# Mutations in a nanobody directed at a SnoaL-like domain-containing protein

The site on this SnoaL-like domain-containing protein posed a mixed chemical problem: a binder had to accommodate aromatic and methionine side chains alongside a helical surface bearing both charged and small residues. All statements about binding rest on a predicted assessment of the interface, with structures and outcomes alike computed rather than measured.

Target sequence: MVDDQVSRNLKGMDDLDFTGWNRADWDGVFAHHHTDDVLVDWKGQPPTRGVREHIDAMKAYVASVGGTPPQITSHPIAFGSGEWTCVIGEFEGGGRMVTVAKWHDGAIAEEYIWA

Starting nanobody: AVQLQASGGGFVQPGGSLRLSCAASGFDLSEYSAGWFRQAPGKEREFVSYIRKADGTLYYEDSVKGRFTISRDNSKNTVYLQMNSLRAEDTATYYCAALKLGRGILDFKIYWGQGTQVTVSS

Co-folded model of the target and the binder:
């Protein structure tokens, strides 16, 4: 039962990163995996509240790096417990990101990101 | 306090011009990529134009190319958007943003300005 919830949420994390982020599908897959009022806490800046605010920040970042999202190529470490997932994402060309997320009904309610 | 202040919006007829200004205080805008986004009623915020800090490259959304010009005056800590040949579809709240990239991937800091309204109607 806990493994089923965790498995669904980890699959959601894959879809968010490999489709939502990688294809810049902001209003479709990216938005779908977040609650409307999601808390997103990026290390080094004030957190955002709301999926629209999160998407706005991502669009600004993508513009500043040349208009294409840095591509996430794998999740070499991915696990969860209860409502939580912890995923390491690897980027094409190097670099890694840790995402810790608290899920509610199949969508991320709280997202903590270290890169 | 850190602040971006957008100004210069207004009412204008189709074919007209406006110049938007975004003045930074509390930080050095020259260390940031900076630009403009807009949001029409009932639509998502969309990219308009941006100056990349790393090499000064200018970016424009396709529908504004040739009509809008972004520029920066570091001595005034300000980025500008000159909007010519305005059309009804340019009606939106325009927001400036400044983003500083760190050394790592997805390592960044972003500031948003308050919006300034641009209304293009006959």
């Amino acid at each position: 039962m806990v493994d089923d919830q965790v498995s669904r949420n980890l699959k959601g994390m894959d879809d968010l990163d490999f489709t939502g982020w990688n294809r810049a599908d902001w209003d479709g897959v990216f938005a779908h995996h977040h609650t409307d009022d999601v808390l997103v806490d990026w290390k080094g800046q004030p957190p955002t509240r709301g999926v629209r605010e999160h998407i706005d920040a991502m669009k600004a970042y993508v513009a500043s790096v040349g208009g294409t999202p840095p591509q996430i190529t794998s999740h070499p470490i991915a696990f969860g417990s209860g409502e939580w997932t912890c995923v390491i994402g690897e980027f094409e060309g190097g670099g890694r990101m840790v995402t810790v997320a608290k899920w509610h009904d199949g969508a991320i309610a709280e997202e903590y990101i270290w890169a | 306090a850190v602040q971006l202040q957008a100004s210069g919006g207004g009412f204008v007829q189709p074919g007209g011009s406006l110049r938007l200004s975004c003045a930074a205080s509390g930080f050095d805008l020259s260390e940031y990529s900076a630009g403009w986004f807009r949001q029409a009623p009932g639509k998502e915020r969309e990219f308009v134009s941006y100056i990349r800090k790393a090499d000064g490259t200018l970016y424009y959304e396709d529908s504004v190319k040739g009509r809008f010009t972004i520029s920066r005056d570091n001595s005034k800590n300000t980025v500008y958007l000159q909007m010519n040949s305005l059309r009804a579809e340019d009606t939106a709240t325009y927001y400036c943003a400044a983003l500083k990239l760190g050394r790592g991937i997805l390592d960044f800091k972003i500031y948003w300005g308050q919006g300034t309204q641009v209304t293009v109607s006959s």

Residues were numbered sequentially along each chain, without an antibody numbering scheme. In the starting model, the binder's third complementarity-determining region (CDR3) met the target's nonpolar residues, including Trp42, Tyr61 and Phe91. The framework lay against the helix, where binder Glu44 and Arg45 formed salt bridges with target Arg52 and Asp56, respectively.

## Trial 1: I105Y and L106W

Two aliphatic CDR3 residues became aromatic. Ile105 had touched target Pro70, Phe91 and Gly95, while Leu106 had nestled among target Trp21, Trp42, Tyr61, Phe91 and Met97. The modelled interaction became much weaker. No reliable binding arrangement emerged, possibly because the rings crowded the site, although the mutations' effects could not be separated.

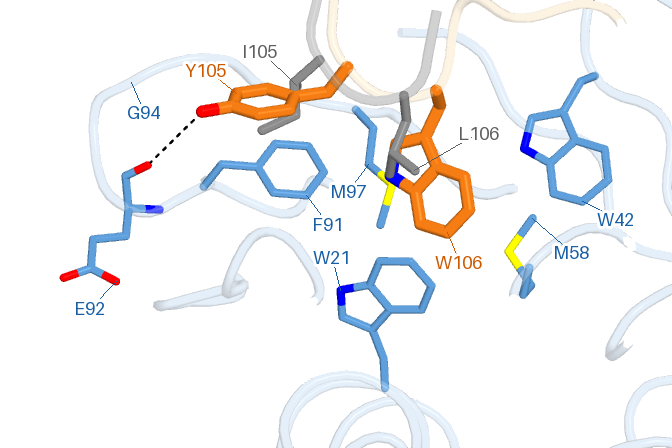
L106W and I105Y, with old side chains in gray, new ones in orange, and target residues including Trp21, Trp42 and Phe91 in blue. Only one of the repeated predictions is pictured each time, with dashes for its possible hydrogen bonds; the discussion ignores those that don't recur across predictions.

## Trial 2: K53G

Binder Lys53, in CDR2, had no persistent contact with the target. Replacing it with glycine was predicted to be helpful, and the variant became the running best. Gly53 also lacked a partner, so the contacts did not explain the gain.

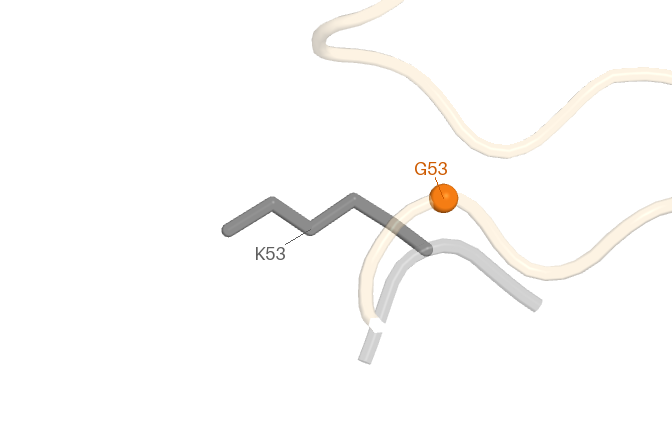
K53G, with no target residue near enough to be drawn.

## Trial 3: L106S

Serine replaced binder Leu106 within the target's cluster of aromatic rings and Met97. This greatly weakened the modelled interaction. The binder could not be placed with confidence; a small polar side chain probably left the hydrophobic pocket unfilled.

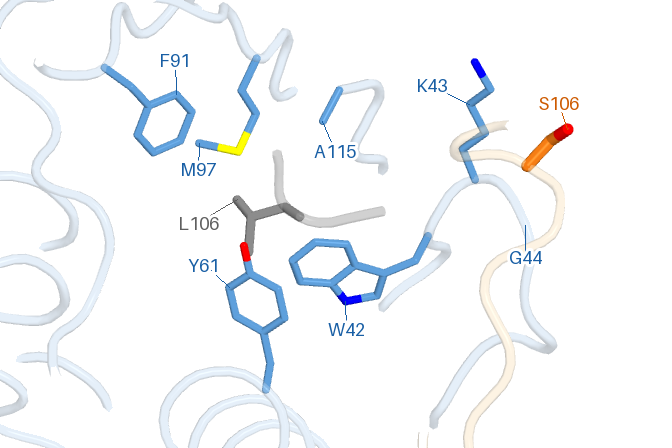
L106S overlaid on the earlier pose, near target Trp42, Tyr61, Phe91 and Met97.

## Trial 4: Y50V and F108R

Tyr50 in CDR2 had rested on target Ala63 and Ser64, and Phe108 in CDR3 on target Trp42, Gln45, Met58 and Tyr61. Substituting valine and arginine, respectively, was predicted to be very harmful. The binding geometry became uncertain. Introducing a charge among largely nonpolar neighbours was a plausible cause, but the arginine was not tested alone.

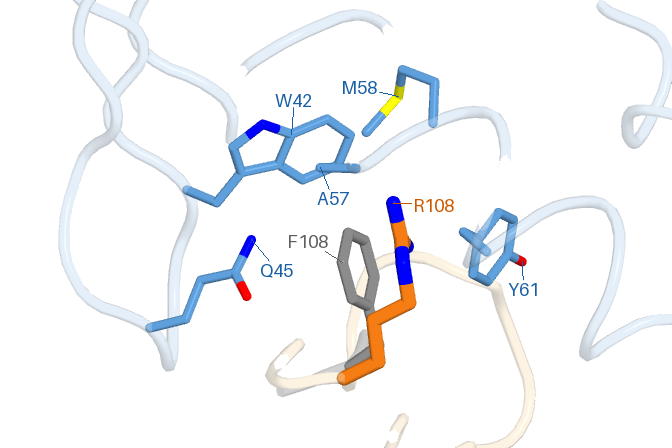
F108R overlaid on the earlier pose, beside target Trp42, Gln45, Met58 and Tyr61.

## Trial 5: I105P

Binder Ile105, which lay against target Pro70 and Phe91, became proline. The mutation was predicted to be harmless but offered no advantage and was not retained. Proline kept both contacts, and binder Leu106 additionally reached target Met58. The compact ring apparently supplied comparable nonpolar surface.

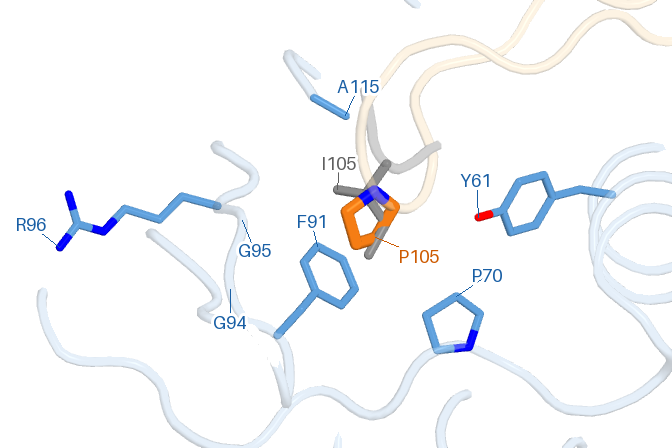
I105P beside target Pro70, Phe91 and Gly95.

## Trial 6: Y50Q and L99F

Glutamine replaced binder Tyr50 beside target Ala63 and Ser64, and phenylalanine replaced CDR3 Leu99, which had touched target Ala60, Tyr61 and Ser64. A much weaker modelled interaction resulted, with no dependable pose. The phenyl ring may have been too bulky against the helix, though either mutation could have contributed.

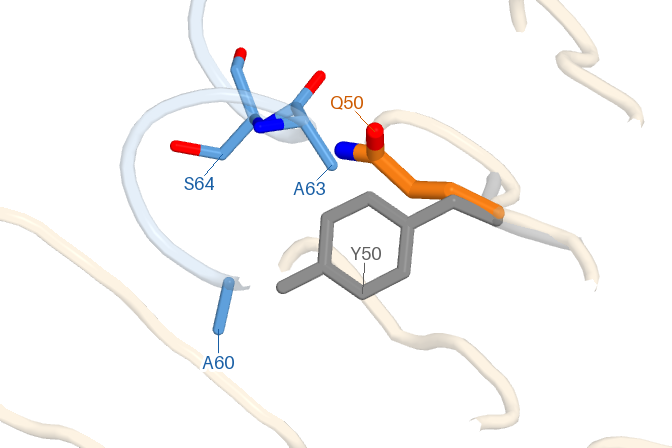
Y50Q overlaid on the earlier pose, with target Ala60, Ala63 and Ser64.

## Trial 7: R52T and I105L

Binder Arg52, in CDR2, had grazed target Ser64, Val65 and Gly66, while binder Ile105 had contacted target Pro70 and Phe91. With threonine and leucine in their places, the modelled interaction got weaker. Thr52 brushed only Ser64, and Leu105 kept both partners. These modest differences did not establish which mutation was responsible.

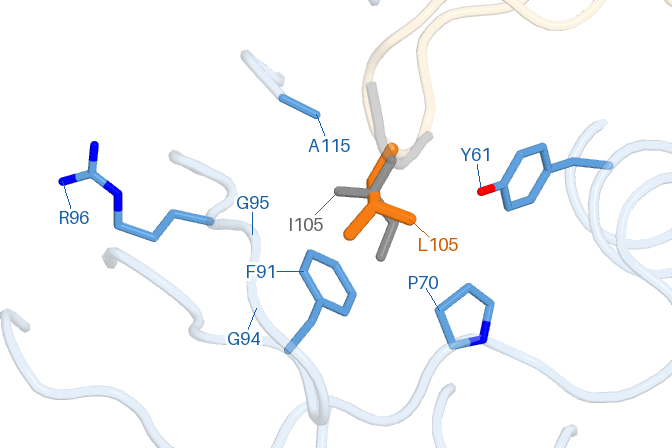
I105L with target Pro70, Phe91 and Gly95.

## Trial 8: I110L

Ile110 in CDR3, which made a backbone hydrogen bond with target Gln45, became leucine. The modelled interaction grew stronger, and I110L joined K53G in the running best. Leu110 preserved the bond and added packing against target Ala57 and Ala60. Moving the branch farther from the backbone probably improved the fit over these small helical residues.

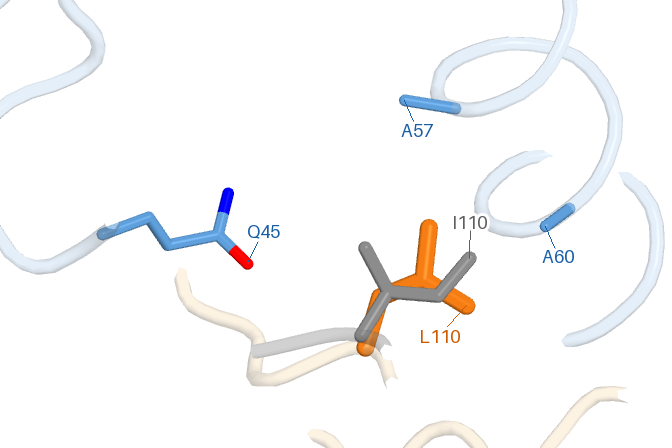
I110L with target Gln45, Ala57 and Ala60.

## Trial 9: R103K

Lysine replaced CDR3 Arg103, which had no lasting target contact. The modelled interaction was essentially unchanged, and the running best stood. Lys103 likewise engaged nothing on the target, as seemed reasonable for a charge-preserving exchange outside the contact surface.

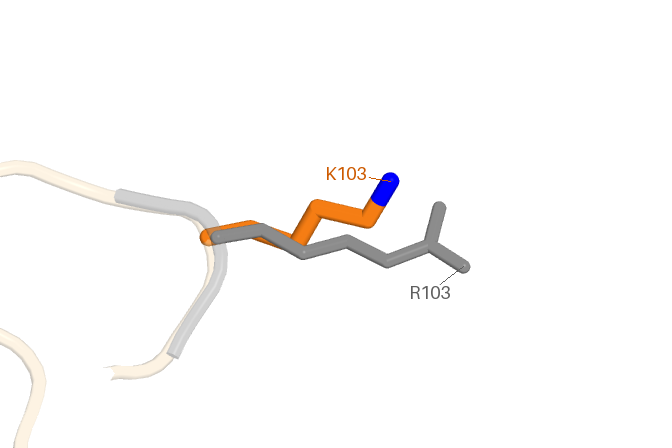
R103K, with no target residue within drawing range.

## Trial 10: L99F and L110Y

Two binder leucines became aromatic: Leu99, against target Ala60, Tyr61 and Ser64, and Leu110, against target Ala57 and Ala60. Together the mutations were predicted to be severely harmful. No trustworthy pose remained, perhaps because the helix left little room for rings. L99F had now appeared in two such pairs, but never alone.

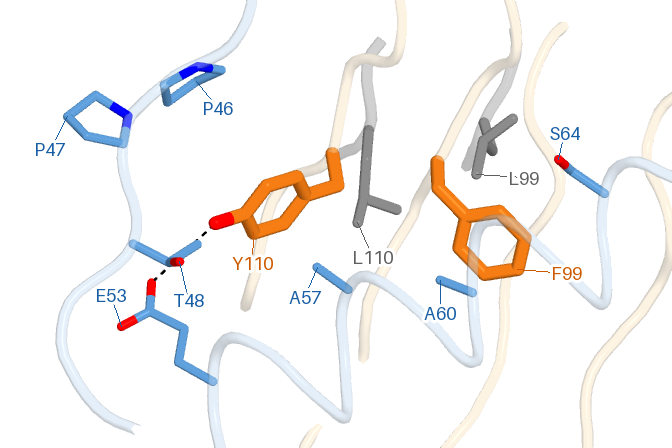
L110Y and L99F near target Glu53, Ala57, Ala60 and Ser64.

## Trial 11: F108I

Binder Phe108, surrounded by target Trp42, Gln45, Met58 and Tyr61, was changed to isoleucine. The modelled interaction weakened sharply, and the binder's placement became unreliable. Since isoleucine is also hydrophobic, the position probably depended on the reach or flat face of the ring.

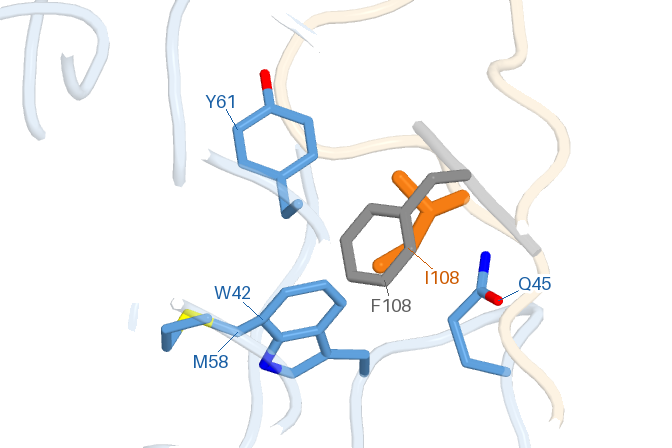
F108I among target Trp42, Gln45, Met58 and Tyr61.

## Trial 12: R103K and L110I

The exchange at noncontacting binder Arg103 was combined with reversion of Leu110, which had covered target Ala57 and Ala60. The pair was predicted to be harmful. Lys103 remained unengaged, and Ile110 only skimmed target Gln45 and Ala60. Because R103K alone had been neutral, losing the leucine's fit was the likely cause, in agreement with trial 8.

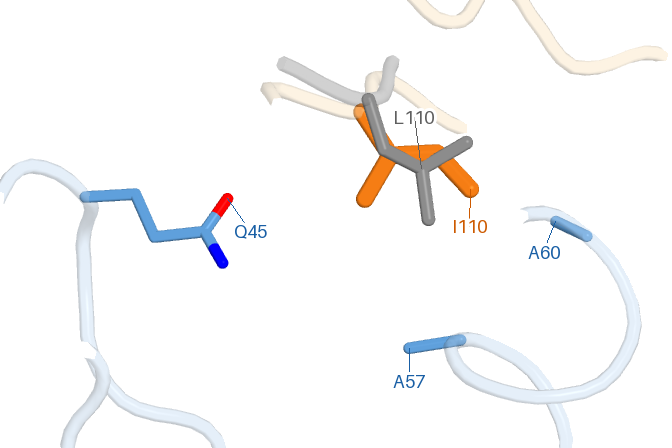
L110I beside target Gln45, Ala57 and Ala60.

## Trial 13: S33G and K109R

Ser33 in CDR1 and Lys109 in CDR3 had made marginal contact with target Ser64 and Gln45, respectively. Changing them to glycine and arginine left the modelled interaction about the same, and neither was kept. Gly33 lost its contact, while Arg109 still grazed Gln45. Elsewhere, binder Glu44 gained packing against target Arg52, and binder Ile105 lost target Gly95. Both mutated positions appeared peripheral.

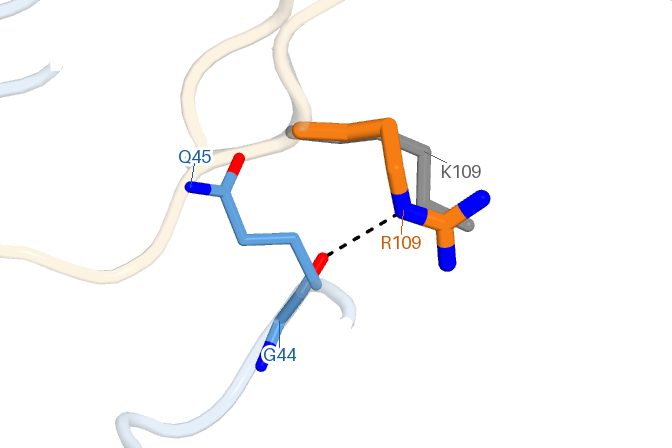
K109R near target Gly44 and Gln45.

## Trial 14: L106Y

Tyrosine replaced binder Leu106, which had occupied the aromatic pocket and made backbone hydrogen bonds with target Trp42 and Tyr61. The modelled interaction became weaker. Tyr106 kept most partners and reached target Ala115, but lost the Phe91 contact and the bond to Trp42. Its longer, flatter, hydroxyl-tipped side chain probably matched the pocket less well.

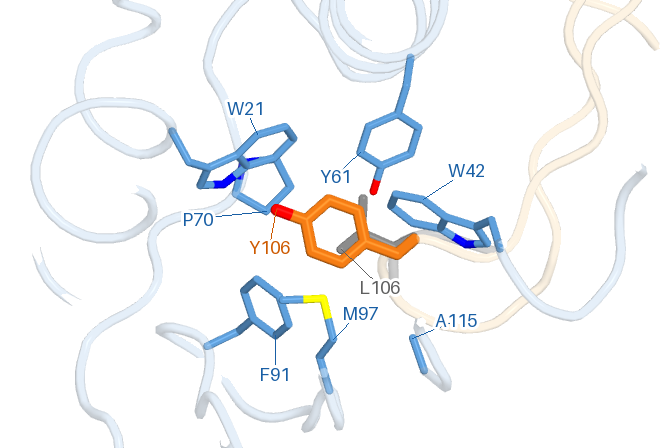
L106Y among target Trp21, Trp42, Tyr61, Phe91, Met97 and Ala115.

## Trial 15: L106V

The same pocket-filling leucine was shortened to valine, a change predicted to be very harmful. Val106 touched target Trp42, Tyr61, Phe91 and Ala115, but lost Trp21, Met97 and the backbone hydrogen bond to Tyr61. As with serine, the side chain was probably too short to fill the pocket.

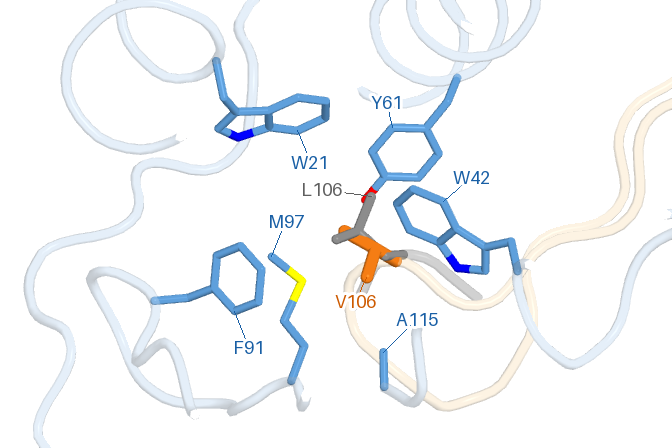
L106V with target Trp21, Trp42, Tyr61, Phe91 and Met97.

## Trial 16: Y50A

Binder Tyr50, lying on target Ala63 and Ser64, was trimmed to alanine. This was predicted to be harmless, and the running best kept tyrosine. Ala50 made no steady contact, and binder Leu106 lost its backbone hydrogen bond to target Trp42. The ring thus seemed dispensable, pointing toward F108R and L99F in trials 4 and 6 without excluding effects of valine or glutamine here.

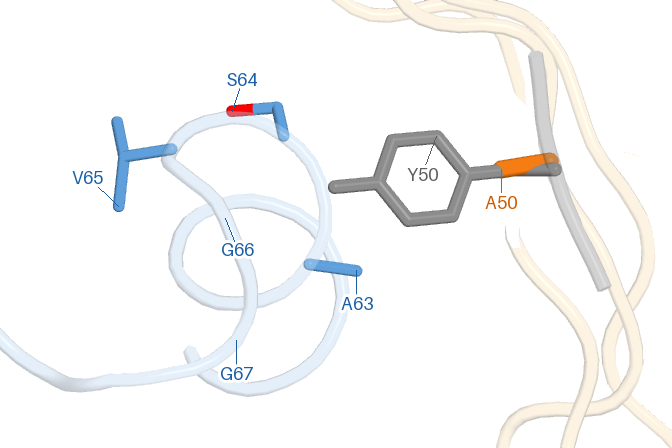
Y50A near target Ala63, Ser64 and Val65.

## Trial 17: Y59T and I105P

Threonine replaced CDR2 Tyr59, which had brushed target Gly66, and proline replaced binder Ile105, which had touched target Pro70, Phe91 and Gly95. The modelled interaction got stronger, and both mutations entered the running best. Thr59 had no stable partner, while Pro105 retained Pro70 and Phe91. Binder Glu44 gained packing against target Arg52, and binder Leu106 lost its backbone hydrogen bond to target Trp42. These shifts did not clearly explain the gain. I105P had been neutral in an earlier background, but Y59T was never tested alone, so the credit stayed with the pair.

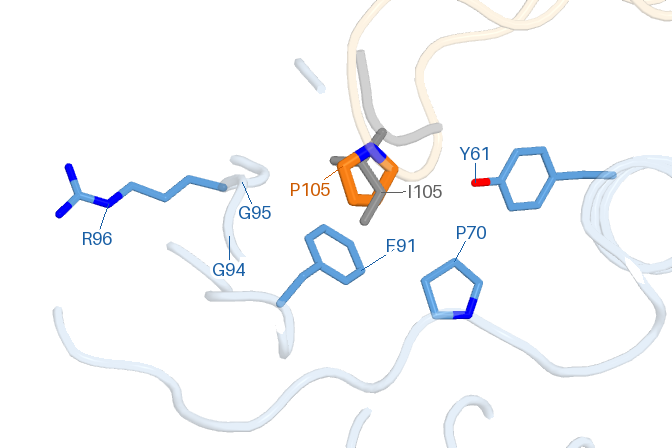
I105P near target Tyr61, Pro70, Phe91 and Gly95.

## The design carrying K53G, Y59T, I105P and I110L

The overall best design came from trial 17. Its interface was confidently predicted, and its modelled interaction was much stronger than that of the starting nanobody.

Final sequence: AVQLQASGGGFVQPGGSLRLSCAASGFDLSEYSAGWFRQAPGKEREFVSYIRGADGTLTYEDSVKGRFTISRDNSKNTVYLQMNSLRAEDTATYYCAALKLGRGPLDFKLYWGQGTQVTVSS

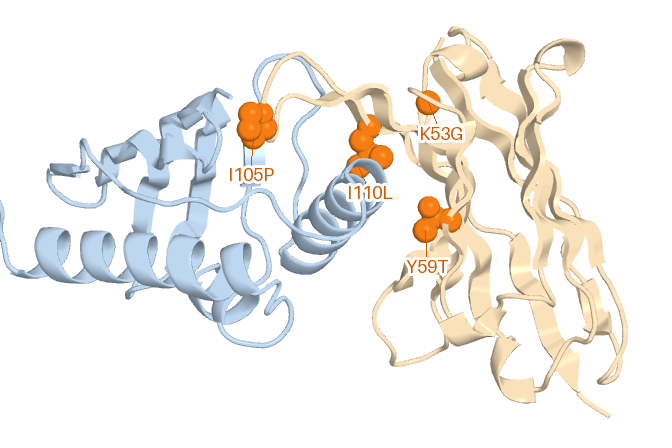
The whole final complex, with the target in pale blue, the binder in pale orange, and side chains differing from the start as orange spheres.

## What the predictions favored

The predictions favored closely fitted nonpolar side chains in CDR3: leucine at 106 for the target's aromatic pocket, phenylalanine at 108 against target Trp42, Met58 and Tyr61, and leucine at 110 over target Ala57 and Ala60. Binder Leu99 and Leu101 extended this surface along the helix, and position 105 accepted isoleucine or proline. In the framework, which was never varied, Phe37, Phe47 and Trp112 covered the helix, while Glu44, Arg45 and Glu46 formed salt bridges with target Arg52, Asp56 and Lys59.

Binder positions 33, 50, 103 and 109 each tolerated a substitution. Gly53, and Thr59 together with Pro105, were favored for reasons the contacts left unclear. The predictions argued against small or aromatic residues at 106 and isoleucine at 108 or 110. On the less certain evidence of paired mutations, they also disfavored arginine at 108 and aromatic rings at 99, 105 and 110.